Scientist: The target is a thioesterase from unclassified Betaproteobacteria: MSVETEIETYRGVVYPWQIDHMDHMNVQFYTACFDAATWHLFAALGMTPGYLKQNRRGMAAVEQRTLYKQELHAGALIRITSGLLEMKPKTIRFLHRMYDTESGAEVASTELVGVHHRHAQGGAVCARHRRAPCRRS

The starting minibinder is: SWVAGLSMGMRRRIRRAAGQPLEEFERFVREHPEILERFARDMGVDLEKAKPLLRTLIRLGFRYLLVVIEEVEEEEAEEAQ

Structure prediction before any mutation:
């Protein structure tokens, strides 16, 4: 499934402390960059952390598939573009592509399914009442 | 759902637009902006912030609406039996 429009959701550099003992960017930092891109993609849709809290909604990744295509070394400049593949009231399928900015090569990509969920009222503290936000601090 | 309140004519226009090139999608949305607005409300999307993704949102919104229209029409047909 292809995206029609992608927006830039991250720019960064590979720092020396992000390198593993094989002199390559640690996979955990690819993931961290993709996570940042997810927050920025959602912000572009108006789904900011403040919006989610005010509307008592959460987002959880329920499926993710990542392809690592090219290694990165300290000092590499990266950028991520992101696009939407599917939208429903409770789910979003989306894609991030990470590029080496200098060469233009796509070095990794990840496709995710996130779930919009409305926080059910925390029933235990609220005596099984559906609404009690002040009791949940 | 608000989709159940759509006329049969509007449901037909949505179905036809969904099978067309993107330019005809965009024309349909200009003529019937309320359809995209209702979809965005259901999704929690702020259309003003999401302008860079608008073309994608239009196409994904129609894909979703086709599914809901089929569900509504199946329910209406079962009630008529």
């Amino acid at each position: 499934m292809s995206v029609e429009t992608e927006i830039e959701t991250y720019r960064g550099v590979v720092y020396p402390w992000q390198i593993d003992h094989m002199d390559h960017m640690n996979v955990q930092f690819y993931t961290a960059c993709f996570d940042a891109a997810t927050w920025h993609l959602f912000a572009a849709l108006g789904m900011t952390p403040g919006y989610l809290k005010q509307n008592r909604r959460g987002m959880a990744a329920v499926e993710q598939r990542t392809l690592y295509k090219q290694e990165l070394h300290a000092g590499a400049l990266i950028r991520i573009t992101s696009g939407l593949l599917e939208m429903k009231p409770k789910t979003i399928r989306f894609l991030h592509r990470m590029y080496d900015t200098e060469s233009g090569a796509e070095v990794a990509s990840t496709e995710l399914v996130g779930v919009h969920h409305r926080h059910a009222q925390g029933g235990a503290v609220c005596a099984r009442h559906r609404r009690a936000p002040c009791r949940r601090s | 759902s608000w989709v159940a309140g759509l006329s049969m004519g509007m449901r037909r226009r949505i179905r036809r637009a969904a099978g067309q090139p993107l330019e005809e999608f965009e024309r349909f949305v200009r003529e019937h902006p309320e359809i995209l607005e209702r979809f965005a409300r259901d999704m929690g999307v702020d259309l003003e912030k999401a302008k860079p993704l608008l073309r994608t949102l239009i196409r994904l919104g129609f894909r979703y609406l086709l599914v809901v229209i089929e569900e509504v029409e199946e329910e209406e047909a079962e009630e008529a039996q």

Colleague: Every structure and outcome here comes from prediction, with nothing measured at the bench.

Scientist: Should I expect V45I/L53F in the binder to leave binding intact, or change it? Its loop residue V45 grazes target L45, M47 and M87, while L53, in helix 4, rests on target I7 and L45.

Colleague: Change it, for the better, the prediction says, so this becomes the baseline. I45 settles against target M87, and F53 keeps leucine's partners while adding target T5, L41 and L84. The ring plausibly fills this largely hydrophobic patch more fully, though the swaps share the credit. Elsewhere, binder R41 gains a backbone hydrogen bond to target R57, A50 loses one to target A44, and M43 leaves target K88 and P89.

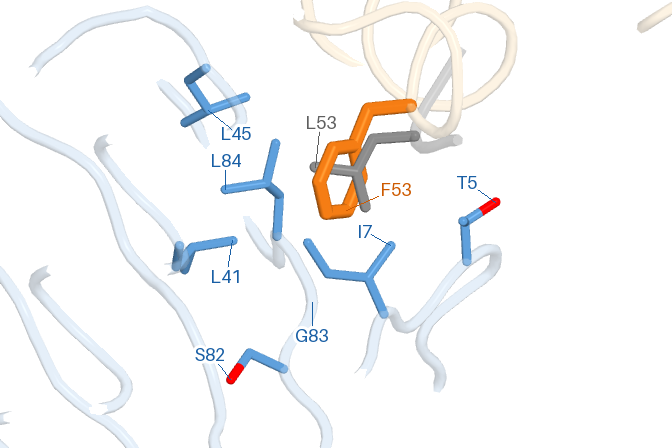
L53F, with the old side chain gray, the new one orange, and target residues including I7, L41, L45 and L84 blue. In every panel, a dashed line is a polar contact in that particular model; only those that persist from model to model count as bonds in the text.

Scientist: How would binding shift with A50L/F53S? A50, in helix 4, sits against target L45, part of the patch F53 covers.

Colleague: It is predicted to weaken sharply, and no reliable bound arrangement emerges. Serine may leave the patch uncovered, leucine may crowd a tight spot, or both.

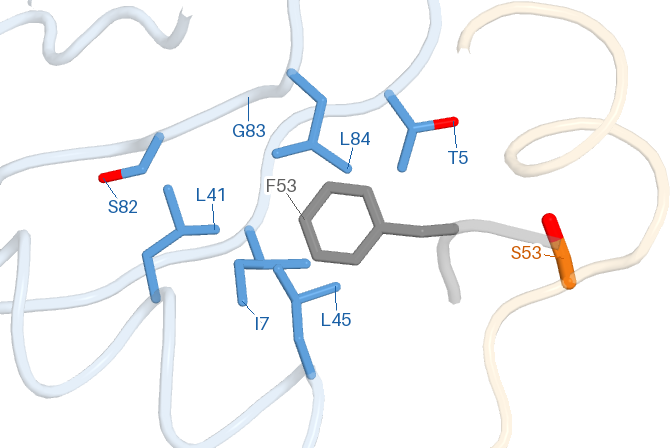
F53S laid onto the baseline's pose, near target I7, L41, L45 and L84.

Scientist: Does R55N impair binding? R55, in helix 4, only brushes target E4.

Colleague: No; predicted binding is about the same, and the baseline stays. Asparagine brushes E4 too, suggesting that the positive charge contributes little here.

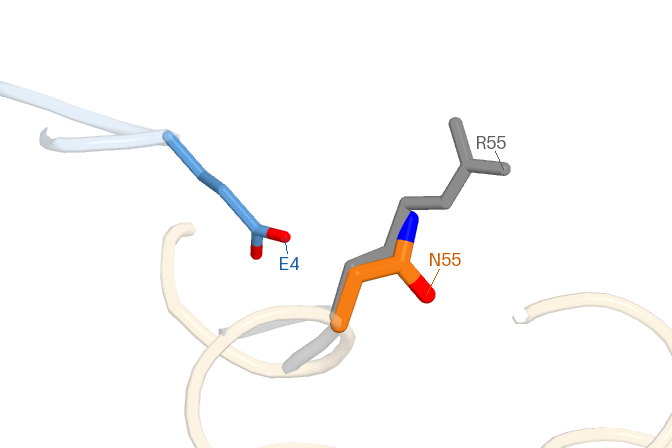
R55N beside target E4.

Scientist: Should I expect A50E alone to change binding, given that alanine's contact with target L45?

Colleague: Yes, expect a large change for the worse. The binder can't be placed with confidence. Glutamate probably forces both bulk and charge against a hydrophobic surface that suits a small methyl group.

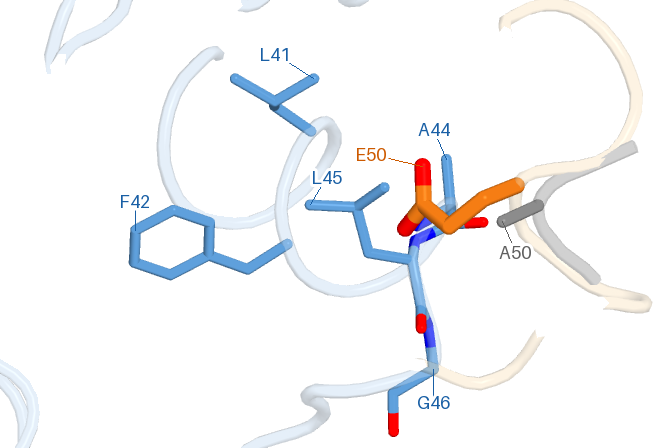
A50E laid onto the baseline's pose, near target L41, A44 and L45.

Scientist: How would binding shift with Y64P? Y64, further along helix 4, lies against target K88 and P89.

Colleague: Modelled binding is far weaker, with no dependable placement. Proline removes the aromatic surface and lacks the backbone NH a helix needs, so both the contact and the helix may suffer.

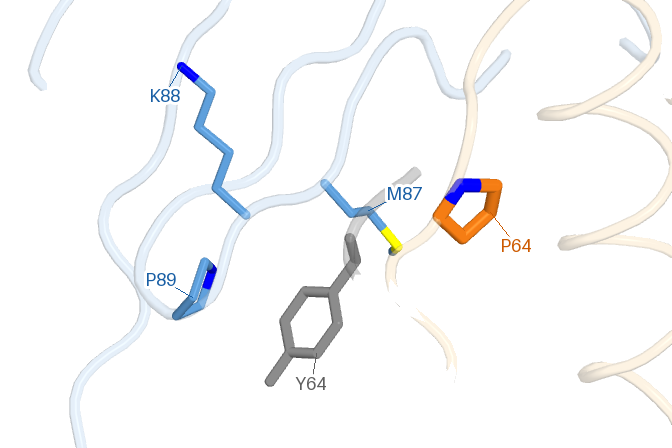
Y64P laid onto the baseline's pose, near target M87, K88 and P89.

Scientist: Does P52Q impair binding? P52, early in helix 4, just skims target T5 and I7.

Colleague: Yes, predicted binding is badly impaired, and the binder's placement becomes uncertain. Those faint contacts don't explain it. Perhaps this proline shapes the start of the helix and so positions F53.

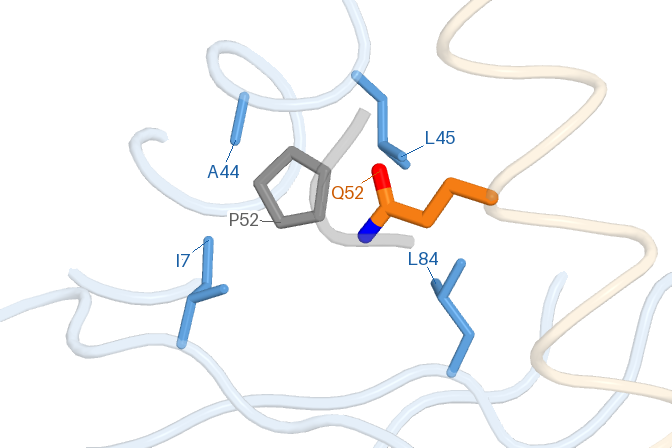
P52Q laid onto the baseline's pose, near target I7, A44, L45 and L84.

Scientist: Would I45P/K49I leave binding intact? I45 meets target M87, and K49, in helix 4, lightly touches target A43, A44, G46 and T48.

Colleague: It is predicted to get much worse, without a trustworthy complex to inspect. Proline could distort the loop, and isoleucine could suit the interface's edge less than flexible lysine, but their effects can't be separated.

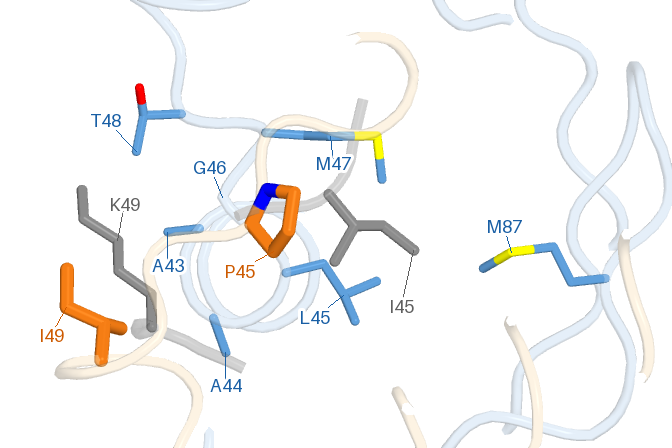
I45P/K49I with target residues including L45, G46, M47 and M87.

Scientist: How would binding shift if the binder took on D46Q? This loop aspartate makes a backbone-to-backbone hydrogen bond with target L45.

Colleague: The prediction is that it strengthens, and Q46 joins the baseline. It keeps that bond, adds one to the backbone of target G46, and nestles against G46 and Y51. Binder K49 also closes onto G46, while binder M43 loses a backbone bond to target H116. Glutamine is longer and, unlike aspartate, can donate a side-chain hydrogen bond, which probably suits this target loop.

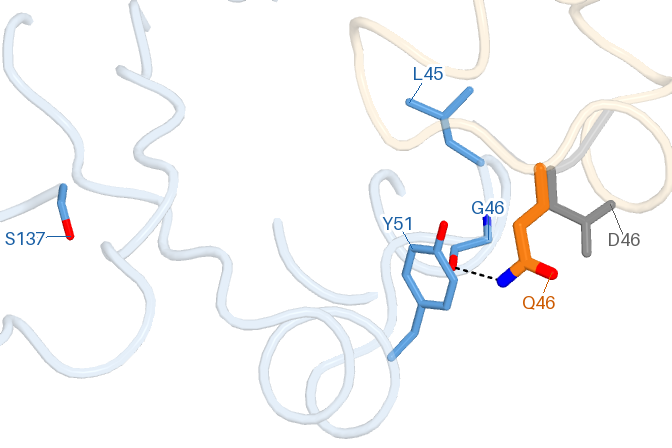
D46Q near target L45, G46 and Y51.

Scientist: Does A50G/F53L/L60Q impair binding? A50 and F53 cover the patch around target L45, and L60, in helix 4, lies along the target strand from L84 to M87.

Colleague: Yes, severely in the prediction, which finds no convincing way to seat this design. All three swaps reduce hydrophobic surface, and glycine may also loosen the helix. Leucine at 53 is compatible with the starting complex, so that swap alone seems unlikely to explain the whole loss.

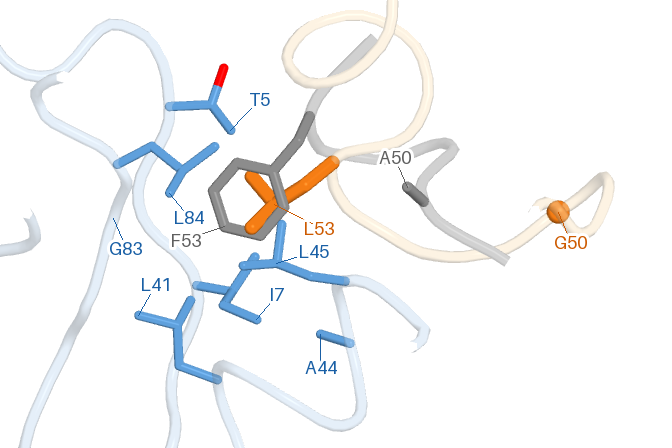
F53L and A50G near target I7, L41, A44, L45 and L84.

Scientist: Should I expect R41I/M43Q/K49R to leave binding intact, or change it? In helix 3, R41 bonds through its backbone to target R57 and M43 contacts target M87 and I92. K49 leans on target G46.

Colleague: Leave it intact; modelled binding holds about level, so the baseline stands. I41 keeps the backbone bond, which needs no particular side chain, and R49 still meets G46. Q43 retains M87 but loses I92, and binder L57 slips off M87. Those losses seem tolerable in this combination.

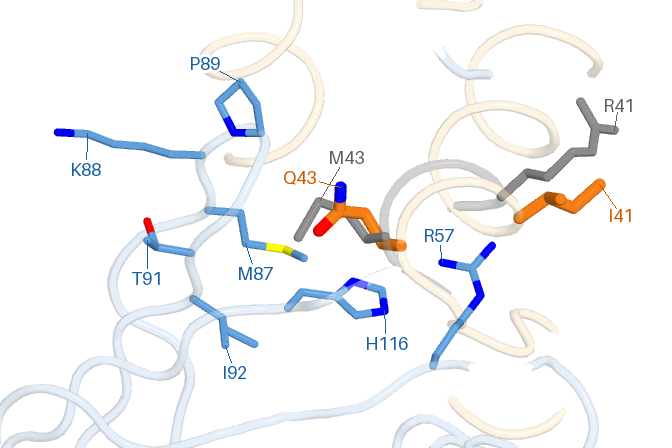
M43Q and R41I near target R57, M87, I92 and H116.

Scientist: How would binding shift with F25Q/R41E/T56R? F25, in helix 2, has no lasting contact with the target, R41 has that backbone bond, and T56, in helix 4, grazes target E4, T5 and L84.

Colleague: It is predicted to strengthen greatly, and all three swaps enter the baseline. R56 hydrogen-bonds to the backbone of target L84, and the backbone of E41 now bonds to target R118 as well as R57. Q25 stays clear of the target, and L60 loses touch with target L85. Arginine probably reaches a strand that threonine is too short to engage, while glutamate may relieve repulsion beside two target arginines. No swap can be credited on its own.

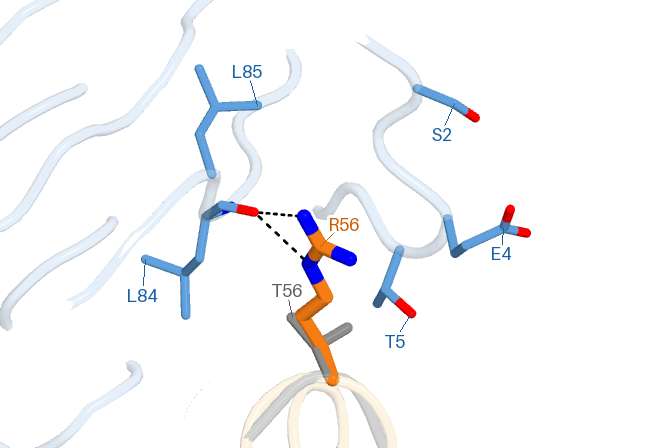
T56R near target E4, T5, L84 and L85.

Scientist: Does M43Y/G44W/Y64M impair binding? M43 now rests on target M87, K88 and I92, loop residue G44 skims target L45, M47, Y51 and R57, and Y64 covers target K88 and P89.

Colleague: Yes, computed binding is heavily impaired. Yet Y43 keeps methionine's partners, adding target H116 and a bond to the backbone of K88. W44 spreads over target M47, L52, R57, G58, H116 and H117, and M64 retains tyrosine's contacts. What disappears are the backbone bonds from binder E41 and D42 to target R57, and from E41 to R118. The bulky rings may push that stretch out of position, at a cost the added contacts don't repay.

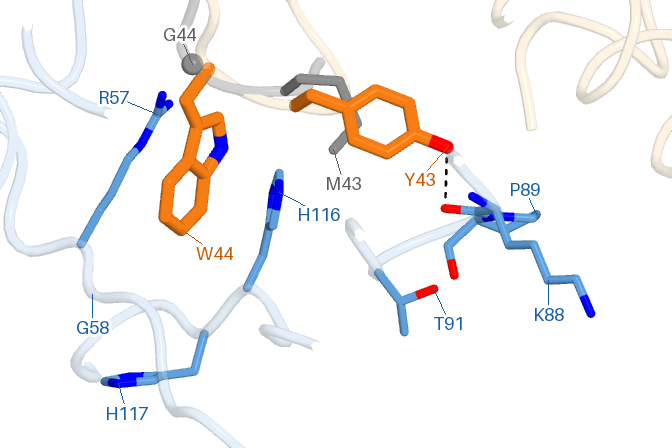
M43Y and G44W near target R57, K88, H116 and H117.

Scientist: Would E41G/M43D/G44L leave binding intact, or change it? These replace the glutamate by the two target arginines, the methionine on target M87, K88 and I92, and that same lightly touching glycine.

Colleague: Change it, much for the worse, by prediction. G41 keeps the bond to target R57 but not R118. D43 trades methionine's packing for a backbone bond to target Y51, and L44 presses on target M47, R57 and H116. Binder R56 gains a salt bridge with target E4, and binder L57 reaches target L84, without making up the loss. Aspartate probably suits methionine's hydrophobic site poorly. Both designs that replace G44 fare badly, hinting that glycine matters, though neither isolates it.

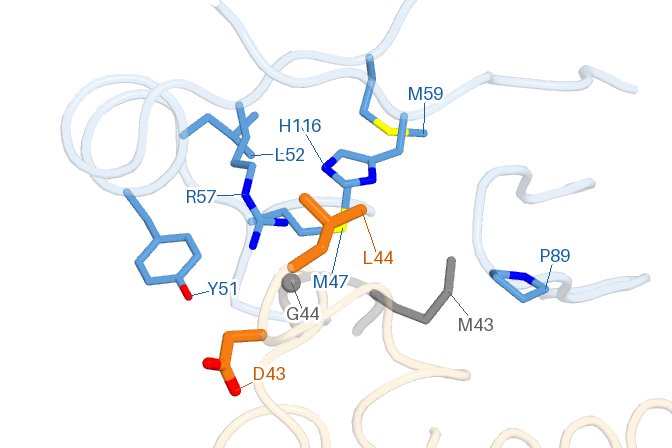
G44L and M43D near target M47, Y51, R57 and H116.

Scientist: How would binding shift with I45F/P52Y/V67F? I45 sits on target L45 and M87, P52 skims target T5 and I7, and V67, in helix 4, just reaches target P89.

Colleague: It is expected to stay about the same, so the baseline is unchanged. F45 adds target M47, Y52 rests on target I7, and F67 lies against target K88 and P89. The extra contacts don't explain the level result. It also shows that proline at 52 isn't indispensable in this setting. Perhaps tyrosine's packing compensates for its loss in a way glutamine can't.

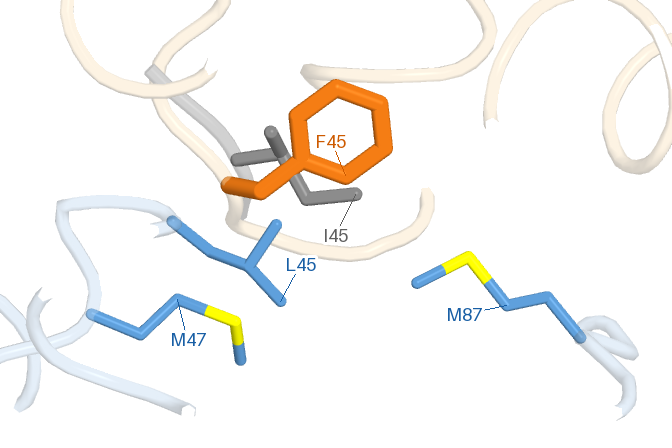
I45F near target L45, M47 and M87.

Scientist: Does K49Y/F53R/Y64E impair binding? K49 meets target G46, F53 fills the patch around target L45 and L84, and Y64 lies on target K88 and P89.

Colleague: Yes, predicted binding falls steeply, and no credible complex forms. Arginine would bring charge into the hydrophobic patch, and glutamate would remove the ring against P89. Either could be responsible, and Y49 may contribute too.

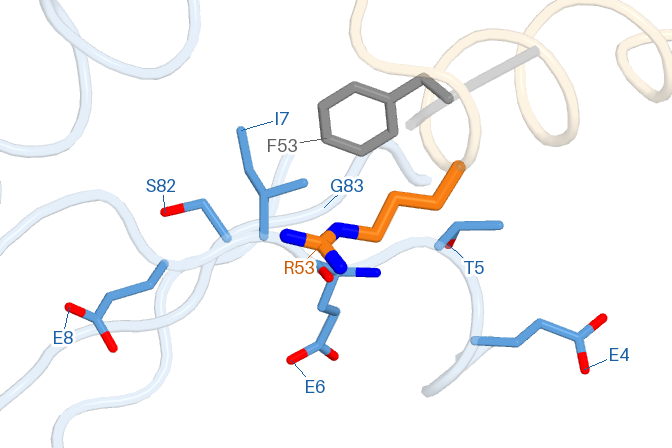
F53R near target T5, I7, S82 and G83.

Scientist: Should I expect L57F/E71D to leave binding intact, or change it? Both are in helix 4, where L57 contacts target M87 and E71 brushes target P89.

Colleague: Expect a large change for the worse. F57 adds target L45 and L84, D71 has no lasting contact, and R56 gains a salt bridge with target E4. But binder I45 comes off target L45, L60 comes off target L84, and E41 loses its bond to target R118. The larger ring may displace its neighbors, and aspartate is also a poorer helix former than glutamate.

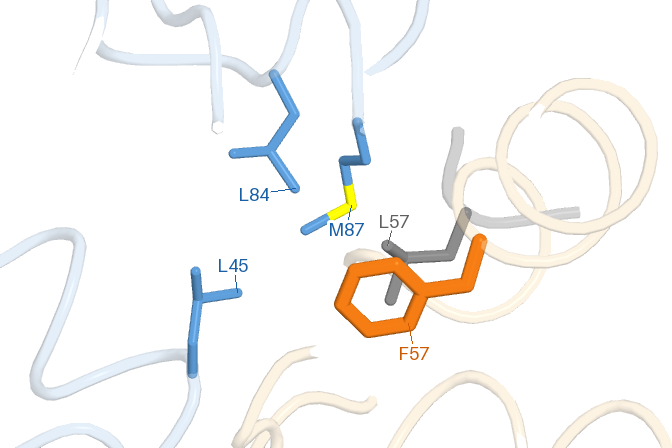
L57F near target L45, L84 and M87.

Scientist: How would binding shift with F53I alone? F53 touches target T5, I7, L41, L45 and L84.

Colleague: It is predicted to weaken. I53 keeps only target L45, and binder L57 shifts from target M87 to L45. Being hydrophobic is apparently not enough, since the shorter, branched side chain doesn't span the patch as the ring does.

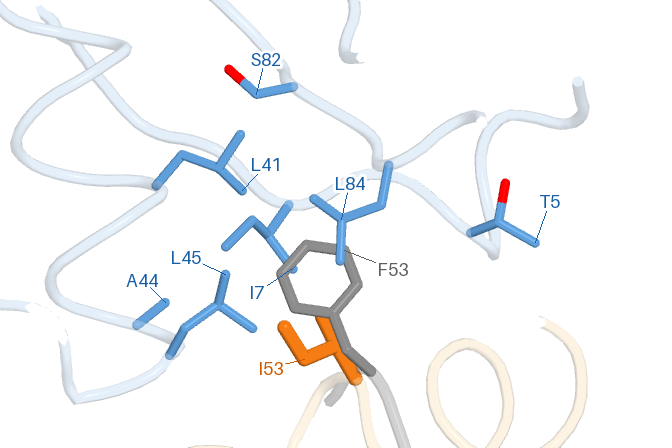
F53I near target T5, I7, L41, L45 and L84.

Scientist: Which design comes out best overall?

Colleague: The one carrying F25Q/R41E/V45I/D46Q/L53F/T56R. It is predicted to bind far better than the start, with a confidently modelled interface. Its sequence is: SWVAGLSMGMRRRIRRAAGQPLEEQERFVREHPEILERFAEDMGIQLEKAKPFLRRLIRLGFRYLLVVIEEVEEEEAEEAQ

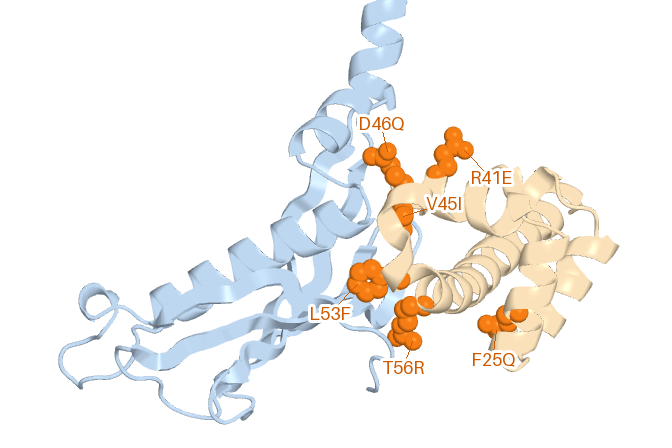
The whole final complex, with the target pale blue, the binder pale orange, and side chains that differ from the start as orange spheres.

Scientist: So what does this target want from a binder?

Colleague: The predictions favor a hydrophobic face on helix 4. Phenylalanine at 53 spans the patch around target I7, L41, L45 and L84, with a small alanine at 50 beside it. Leucines at 57 and 60 follow the target strand from L84 to M87, and binder Y64 and V68 cover target P89. Binder F39, M43 and I45 gather around target M87.

Around that core, they favor hydrogen bonds involving backbone. Glutamine at 46 and arginine at 56 are long donors that reach the backbone of target G46 and L84, respectively. The binder's own backbone at 41 and 42 meets the target's arginines, possibly helped by glutamate at 41 and glycine at 44.

They disfavor charge at 50, a smaller side chain at 53, glutamine at 52 and proline at 64. Combined swaps also caution against charge at 43 or 53, proline at 45, and extra bulk at 44 or 57. Position 55 looks tolerant. Added contacts are no guarantee of better predicted binding, especially when they displace existing ones.